User: An arginine sits in a loop of my target, a Flavobacterium thiosulfate sulfurtransferase, and a 75-residue minibinder reaches toward it. What else is at that site?

Target: MKSKILFSTIFFFTLFFSYAQIKTVEVNAFAKEIKTTQKPQILDVRTPEEFAGGHIDNAANIDWQNENFVKNTEKLDKNKPVYVYCRSGKRSLKASEKLEELGFKKIYNLDGGYLQWNAESTKTAK

Starting binder: QPLKEYGSAGEVIAEIERLRRFGEAATTEADVDRFYDEADDLHSAIRDQFSGADARELRERLAEVKADVFRRQQQ

This is the structural model for those sequences.
């Protein structure tokens, strides 16, 4: 009888999971979060060539496909939000999943990537 | 979807060259996006299936293709 209770207790304890938050959000929500965050950690995970061709203001470029991606993220604060984007949102989702694995607590992934950011900026910004 | 398995570095080089031709010929945003999607899949295959000097060379070749296609698309 007592061994069943012990197994149940161990099983429940192992189900405790630190739930990291990856939120894939559209351009307007992403922009609003950045605007309302003091010194936001904005991460462009595209190639250096893509970054040089245009990027979100104050973004840091850490190429997802660089073999040193993990080492290059060591300068980021895992307890602060990170705002991650790529060209269309697919590389940045993979990068977000790696960041979650590394212990980042809050991760915002830009749906539609820099393509949507640039398109929306052209429509509404001067 | 599981990544395609490659039997040799030569098969990956052939795929890198196919991807170059596709990216250089791309004229729509959808095709450019597909180029980067396929490049990311190939990067993952190289990482998971190759090591050492072969993996380094394949990564360098793929990186060069991505850079060249980007520059072509700016023209």
């Amino acid at each position: 009888m007592k061994s069943k209770i012990l197994f149940s207790t161990i099983f429940f304890f192992t189900l405790f999971f630190s739930y990291a938050q990856i939120k894939t959000v559209e351009v307007n929500a992403f922009a609003k979060e950045i605007k309302t965050t003091q010194k936001p950690q904005i991460l462009d995970v595209r190639t250096p060539e893509e970054f040089a061709g245009g990027h979100i203001d104050n973004a840091a470029n850490i190429d997802w496909q660089n073999e040193n991606f993990v080492k290059n993220t060591e300068k980021l604060d895992k307890n602060k939000p990170v705002y991650v984007y790529c060209r269309s949102g697919k590389r940045s989702l993979k990068a977000s999943e790696k960041l979650e694995e590394l212990g980042f607590k809050k991760i915002y992934n830009l749906d539609g990537g820099y393509l949507q950011w640039n398109a929306e900026s052209t429509k509404t910004a001067k | 979807q599981p990544l395609k398995e490659y039997g040799s570095a030569g098969e990956v080089i052939a795929e890198i060259e196919r991807l170059r031709r596709f990216g250089e010929a791309a004229t729509t945003e959808a095709d450019v996006d597909r180029f980067y999607d396929e490049a990311d899949d190939l990067h993952s295959a190289i990482r998971d299936q190759f090591s050492g000097a072969d993996a380094r060379e394949l990564r360098e070749r793929l990186a060069e293709v991505k850079a060249d296609v980007f520059r072509r698309q700016q023209q």

Expert: That arginine is the target's R87. With K90, R91 and K94 it forms a positive patch, which the binder's helix 2 faces. The target also offers Q65 in a loop, and the acidic E49 and E50, which meet the binder's helix 3. All structures and binding effects here are computed from modelled interfaces, not measured.

User: The first step is Y36L+D41G. The binder's Y36 rests against the target's E50, R87 and R91, and D41 forms a salt bridge with K94. What happens?

Expert: The pair is predicted to impair binding, and the model cannot place the binder reliably. Leucine lacks tyrosine's broad ring, while glycine removes a charge and can loosen a helix, so either could be responsible. The starting design remains the running best.

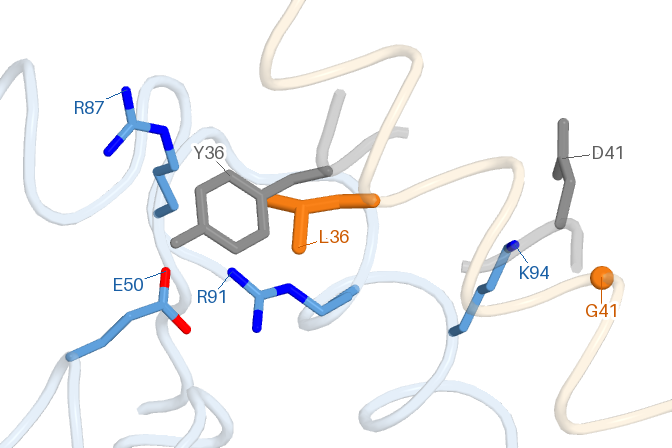
Y36L+D41G near the target's E50, R87, R91 and K94, with old side chains gray, new ones orange and target residues blue. Throughout, dashed lines are the polar contacts of just the one model drawn; the text counts only contacts that most of the models share.

User: What about D37Q+R59K? The binder's D37 lies against the target's K90 and pairs with its charge, while R59 only grazes the target's E67.

Expert: This variant is predicted to bind more weakly, with no dependable binding geometry, and is set aside. Neutral glutamine cannot form the salt bridge, which seems the likelier cause, though the substitutions are not separated.

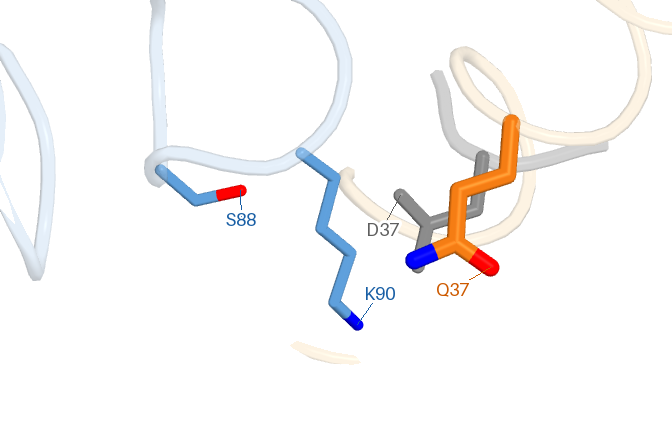
D37Q with the target's S88 and K90.

User: And S44D? The binder's S44 has no lasting contact with the target.

Expert: S44D is computed to be favorable and joins the running best. D44 forms a salt bridge with the target's K94, plausibly extending the match between acidic helix and basic patch. The gain comes even though the binder's E29 and V32 lose contacts with the target's R87, D33 loses a hydrogen bond to the target's S88, and K66 moves near the target's like-charged R91.

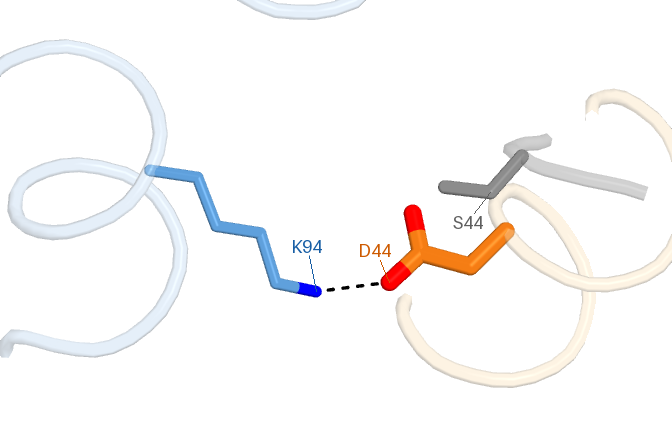
S44D with the target's K94.

User: How does E29Y+Y36Q fare? The binder's E29 now just brushes the target's R87, and Y36 sits against E50 and R87.

Expert: Weaker binding is predicted, and the placement becomes uncertain, so neither is kept. Since E29 contributes little contact, I suspect the loss of the ring at 36, but the new tyrosine could also interfere.

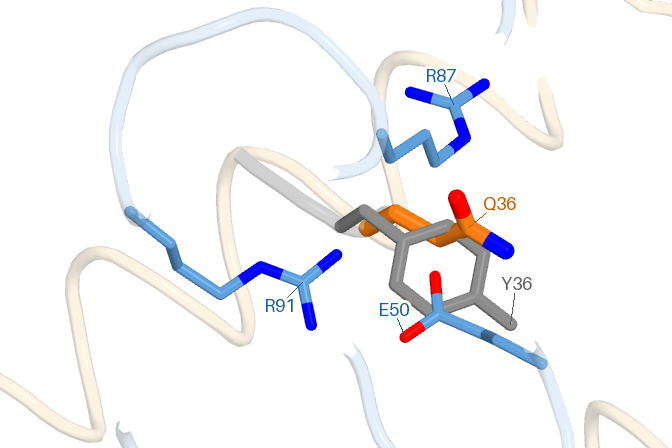
Y36Q with the target's E50, R87 and R91.

User: Next is D33W+D40Q. The binder's D33 has a salt bridge to the target's R87. D40 hydrogen-bonds to the target's Q65, leans on R91 and pairs with K94.

Expert: Together they are computed to be strongly unfavorable and are dropped. No reliable arrangement emerges. Both remove negative charge facing the positive patch, and tryptophan adds considerable bulk, so the cost cannot be assigned to just one.

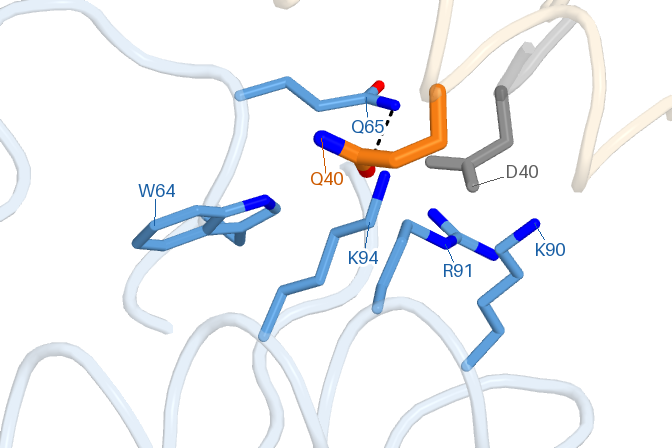
D40Q with the target's W64, Q65, K90, R91 and K94.

User: What does D40N do alone, starting from those same contacts with the target's Q65, R91 and K94?

Expert: It is predicted to impair binding severely, leaving no trustworthy model of the complex. Asparagine is nearly the size of aspartate and can still hydrogen-bond, but it is neutral. That suggests the charge itself matters here, and the running best keeps D40.

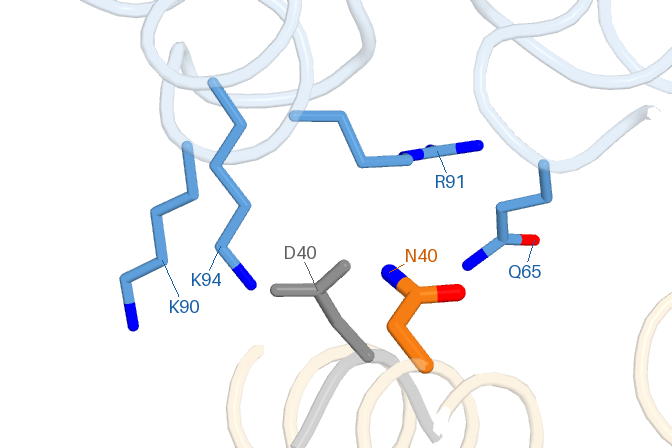
D40N with the target's Q65, K90, R91 and K94.

User: Now H43F. The binder's H43 lies against the target's Q65.

Expert: With phenylalanine the design is predicted to bind more tightly, so H43F is carried forward alongside S44D. F43 also lies against Q65, and the binder's D41 gains a salt bridge with the target's K90. A larger, less polar ring may cover the glutamine better, and it is easier to shield from water than histidine.

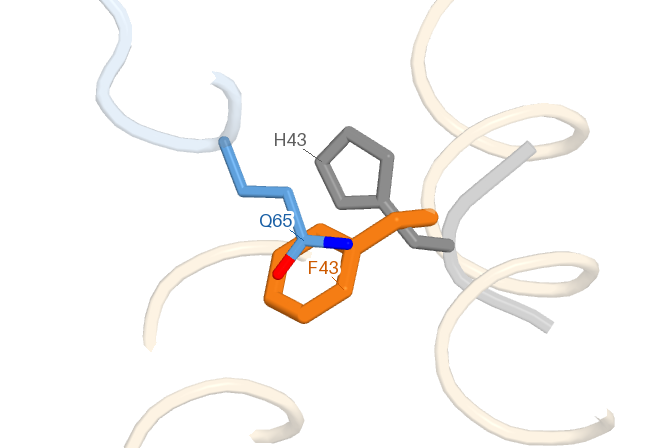
H43F with the target's Q65.

User: What about A39K+K66T? The binder's A39 makes no consistent contact. K66 hydrogen-bonds to the target's Q65 and sits close to its positive R91.

Expert: This pair is predicted to improve binding greatly, and both enter the running best. K39 takes over hydrogen bonding to Q65, while T66 only skims the target's T47. The binder's D37 adds a backbone hydrogen bond with the target's K90, and D40 settles against that lysine too.

Reaching Q65 from helix 2 may let that helix seat better. Simple relief of repulsion is a poor explanation, because K39 is also near R91. Neither substitution can be credited alone.

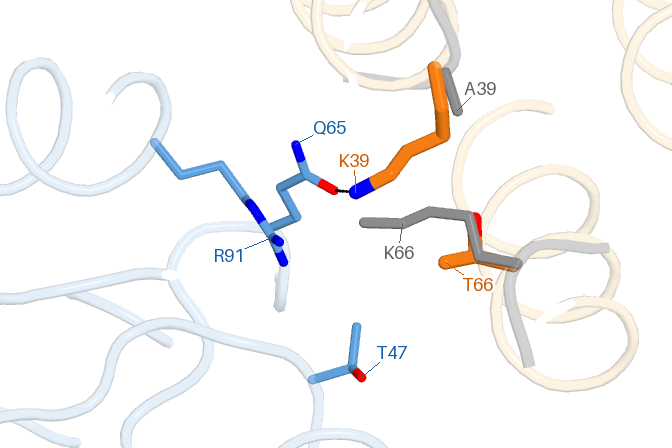
A39K+K66T with the target's T47, Q65 and R91.

User: Then A67K, where the binder's alanine touches the target's E49?

Expert: Predicted binding is essentially unchanged, so alanine stays. K67 rests on E49 without forming a salt bridge, and the binder's R56 and R71 lose theirs to the target's E67 and E49, respectively. The position seems to tolerate a long side chain, but bringing opposite charges together does not guarantee a gain.

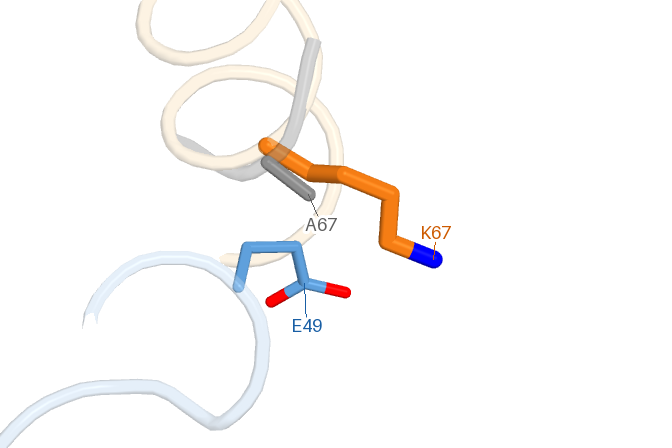
A67K with the target's E49.

User: And D31E? The binder's D31 has no regular partner on the target.

Expert: It is computed to be about neutral and is not adopted. E31 finds no partner either, as might be expected when the same charge is lengthened slightly away from the interface.

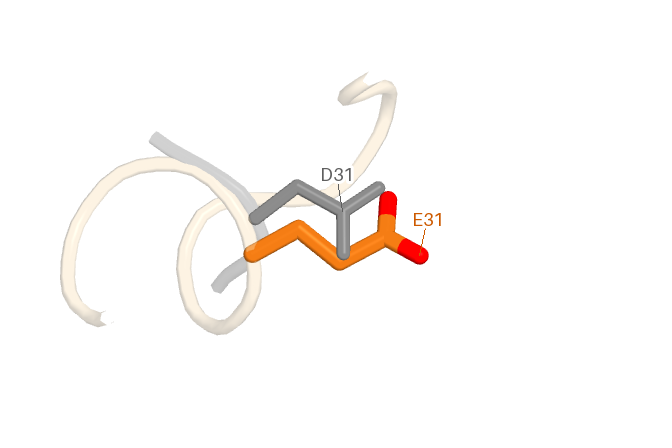
D31E, with no target residue close enough to be drawn.

User: What is the effect of D33S+Y36H? The binder's D33 pairs with the target's R87, and Y36 lies against both R87 and E50.

Expert: The variant is predicted to bind much more weakly, and the running best stands. S33 holds R87 by a hydrogen bond instead of a salt bridge, and H36 touches R87 but no longer E50. The binder also loses D37's salt bridge to the target's K90 and K39's hydrogen bond to its Q65. A looser hold around R87 may unsettle the rest of helix 2, though each substitution's share is unknown.

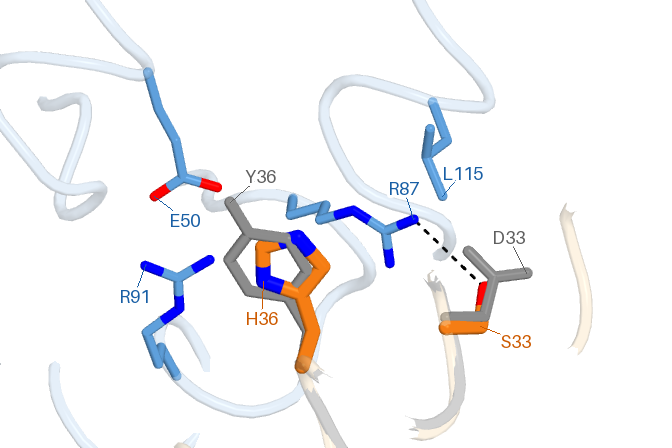
D33S+Y36H with the target's E50, R87, R91 and L115.

User: Consider F43L+F70Y. The binder's F43 covers the target's Q65, and F70 rests on the target's E49 and E50.

Expert: A large impairment of binding is predicted, without a settled position for the binder, so both phenylalanines stay. Leucine removes a flat ring, while tyrosine adds a hydroxyl that needs room and a partner. This step cannot tell those effects apart.

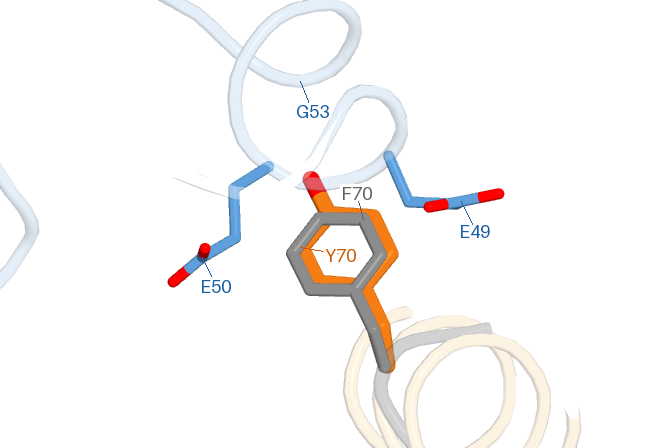
F70Y with the target's E49, E50 and G53.

User: How about D40Q+F70N? The binder's D40 now hydrogen-bonds to the target's Q65, presses on K90 and R91, and forms a salt bridge with R91. F70 still lies on E49 and E50.

Expert: The combination is computed to be highly unfavorable and is discarded. The model offers no convincing complex. Given D40N, the lost charge could be sufficient, although asparagine at 70 also gives up a wide packing surface.

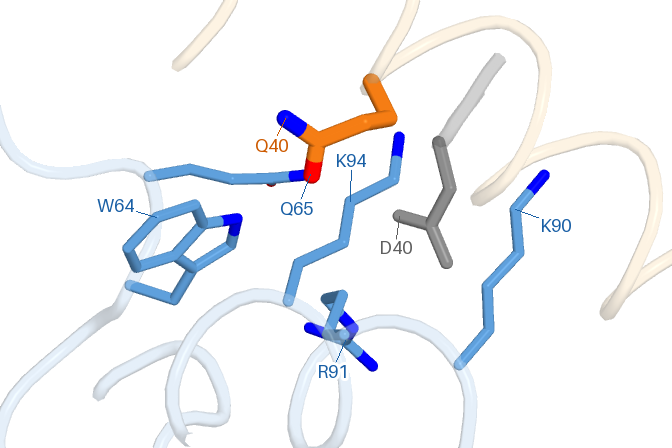
D40Q with the target's W64, Q65, K90, R91 and K94.

User: And F43L by itself, replacing the binder's ring against the target's Q65?

Expert: Much weaker binding is predicted, again with uncertain placement, so F43 is retained. Histidine and phenylalanine both sit against Q65, which suggests that a flat ring matters beyond being hydrophobic. This substitution could also account for the result of F43L+F70Y, leaving the effect of F70Y unknown.

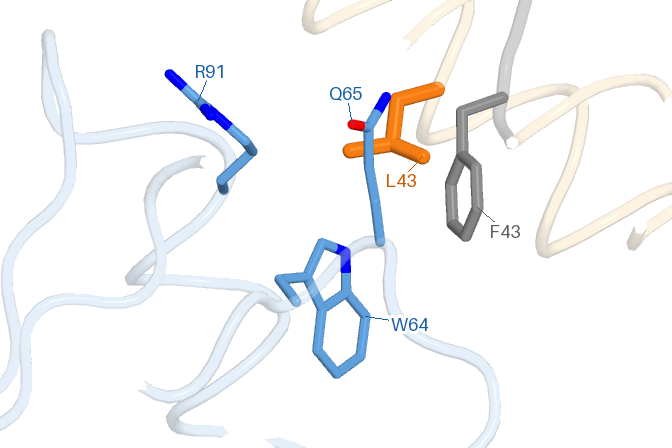
F43L with the target's W64, Q65 and R91.

User: What does D41Y do? The binder's D41 has a salt bridge with the target's K90.

Expert: D41Y is predicted to impair binding and is not kept. Y41 finds no stable contact. The binder's D37 also loses its backbone hydrogen bond with K90, and D40 loses both its packing on K90 and its salt bridge with the target's R91. The aspartate at 41 probably helps hold K90 where its neighbors can engage it.

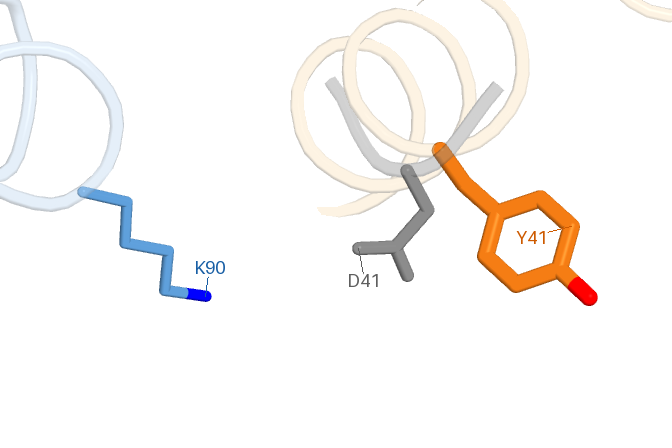
D41Y with the target's K90.

User: And A67L+R71F? The binder's A67 touches the target's E49, and R71 forms a salt bridge with it.

Expert: These are computed to be very unfavorable together, so the running best is unchanged. L67 and F71 both rest against E49, but the salt bridge is gone, and the binder's Y36 loses touch with the target's E50. Surrounding a carboxylate with nonpolar groups may be costly. The lost bridge alone seems insufficient, since it also disappears with A67K at no clear cost.

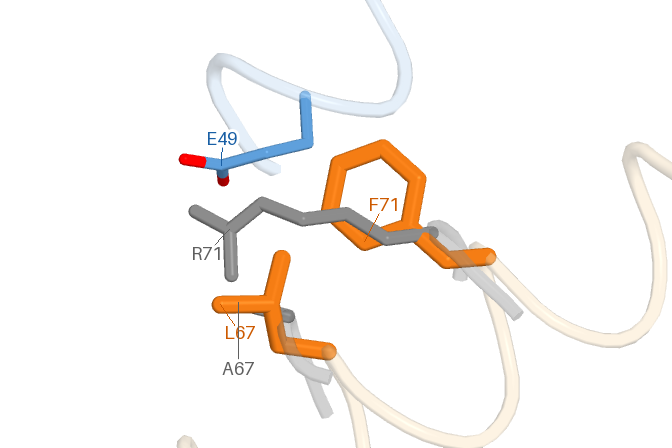
A67L+R71F with the target's E49.

User: Which design comes out best overall?

Expert: It carries A39K+H43F+S44D+K66T and is predicted to bind far more tightly than the start, with a confidently modelled interface.

Final binder: QPLKEYGSAGEVIAEIERLRRFGEAATTEADVDRFYDEKDDLFDAIRDQFSGADARELRERLAEVTADVFRRQQQ

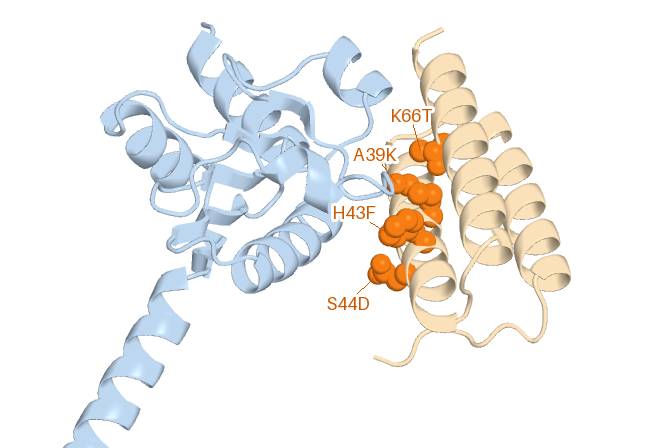
The whole final complex, with the target pale blue, the binder pale orange and side chains that differ from the start as orange spheres.

User: So what does this target want from a binder?

Expert: The predictions favor a row of acidic side chains along helix 2. The binder's D33 meets the target's R87, D37 and D41 meet K90, D40 meets R91, and D44 meets K94. Single substitutions support the charges at 40, 41 and 44, while the evidence for 33 and 37 comes from pairs.

They also favor aromatic rings among those charges, most clearly the binder's F43 against the target's Q65. Y36 over the target's E50 and R87, and F70 over its E49 and E50, look useful, but neither is changed alone. Lysine at binder position 39, hydrogen-bonding to Q65, is favored in combination with threonine at 66.

On helix 3, the binder's R56 and R59 pair with the target's E67, and R71 with its E49, though these bridges are less clearly needed. Binder positions 31 and 67 show some tolerance. The predictions argue against neutralizing the acidic row, even with a similarly shaped amide, against trading the ring at 43 for leucine, and against crowding the target's E49 with nonpolar side chains from both 67 and 71.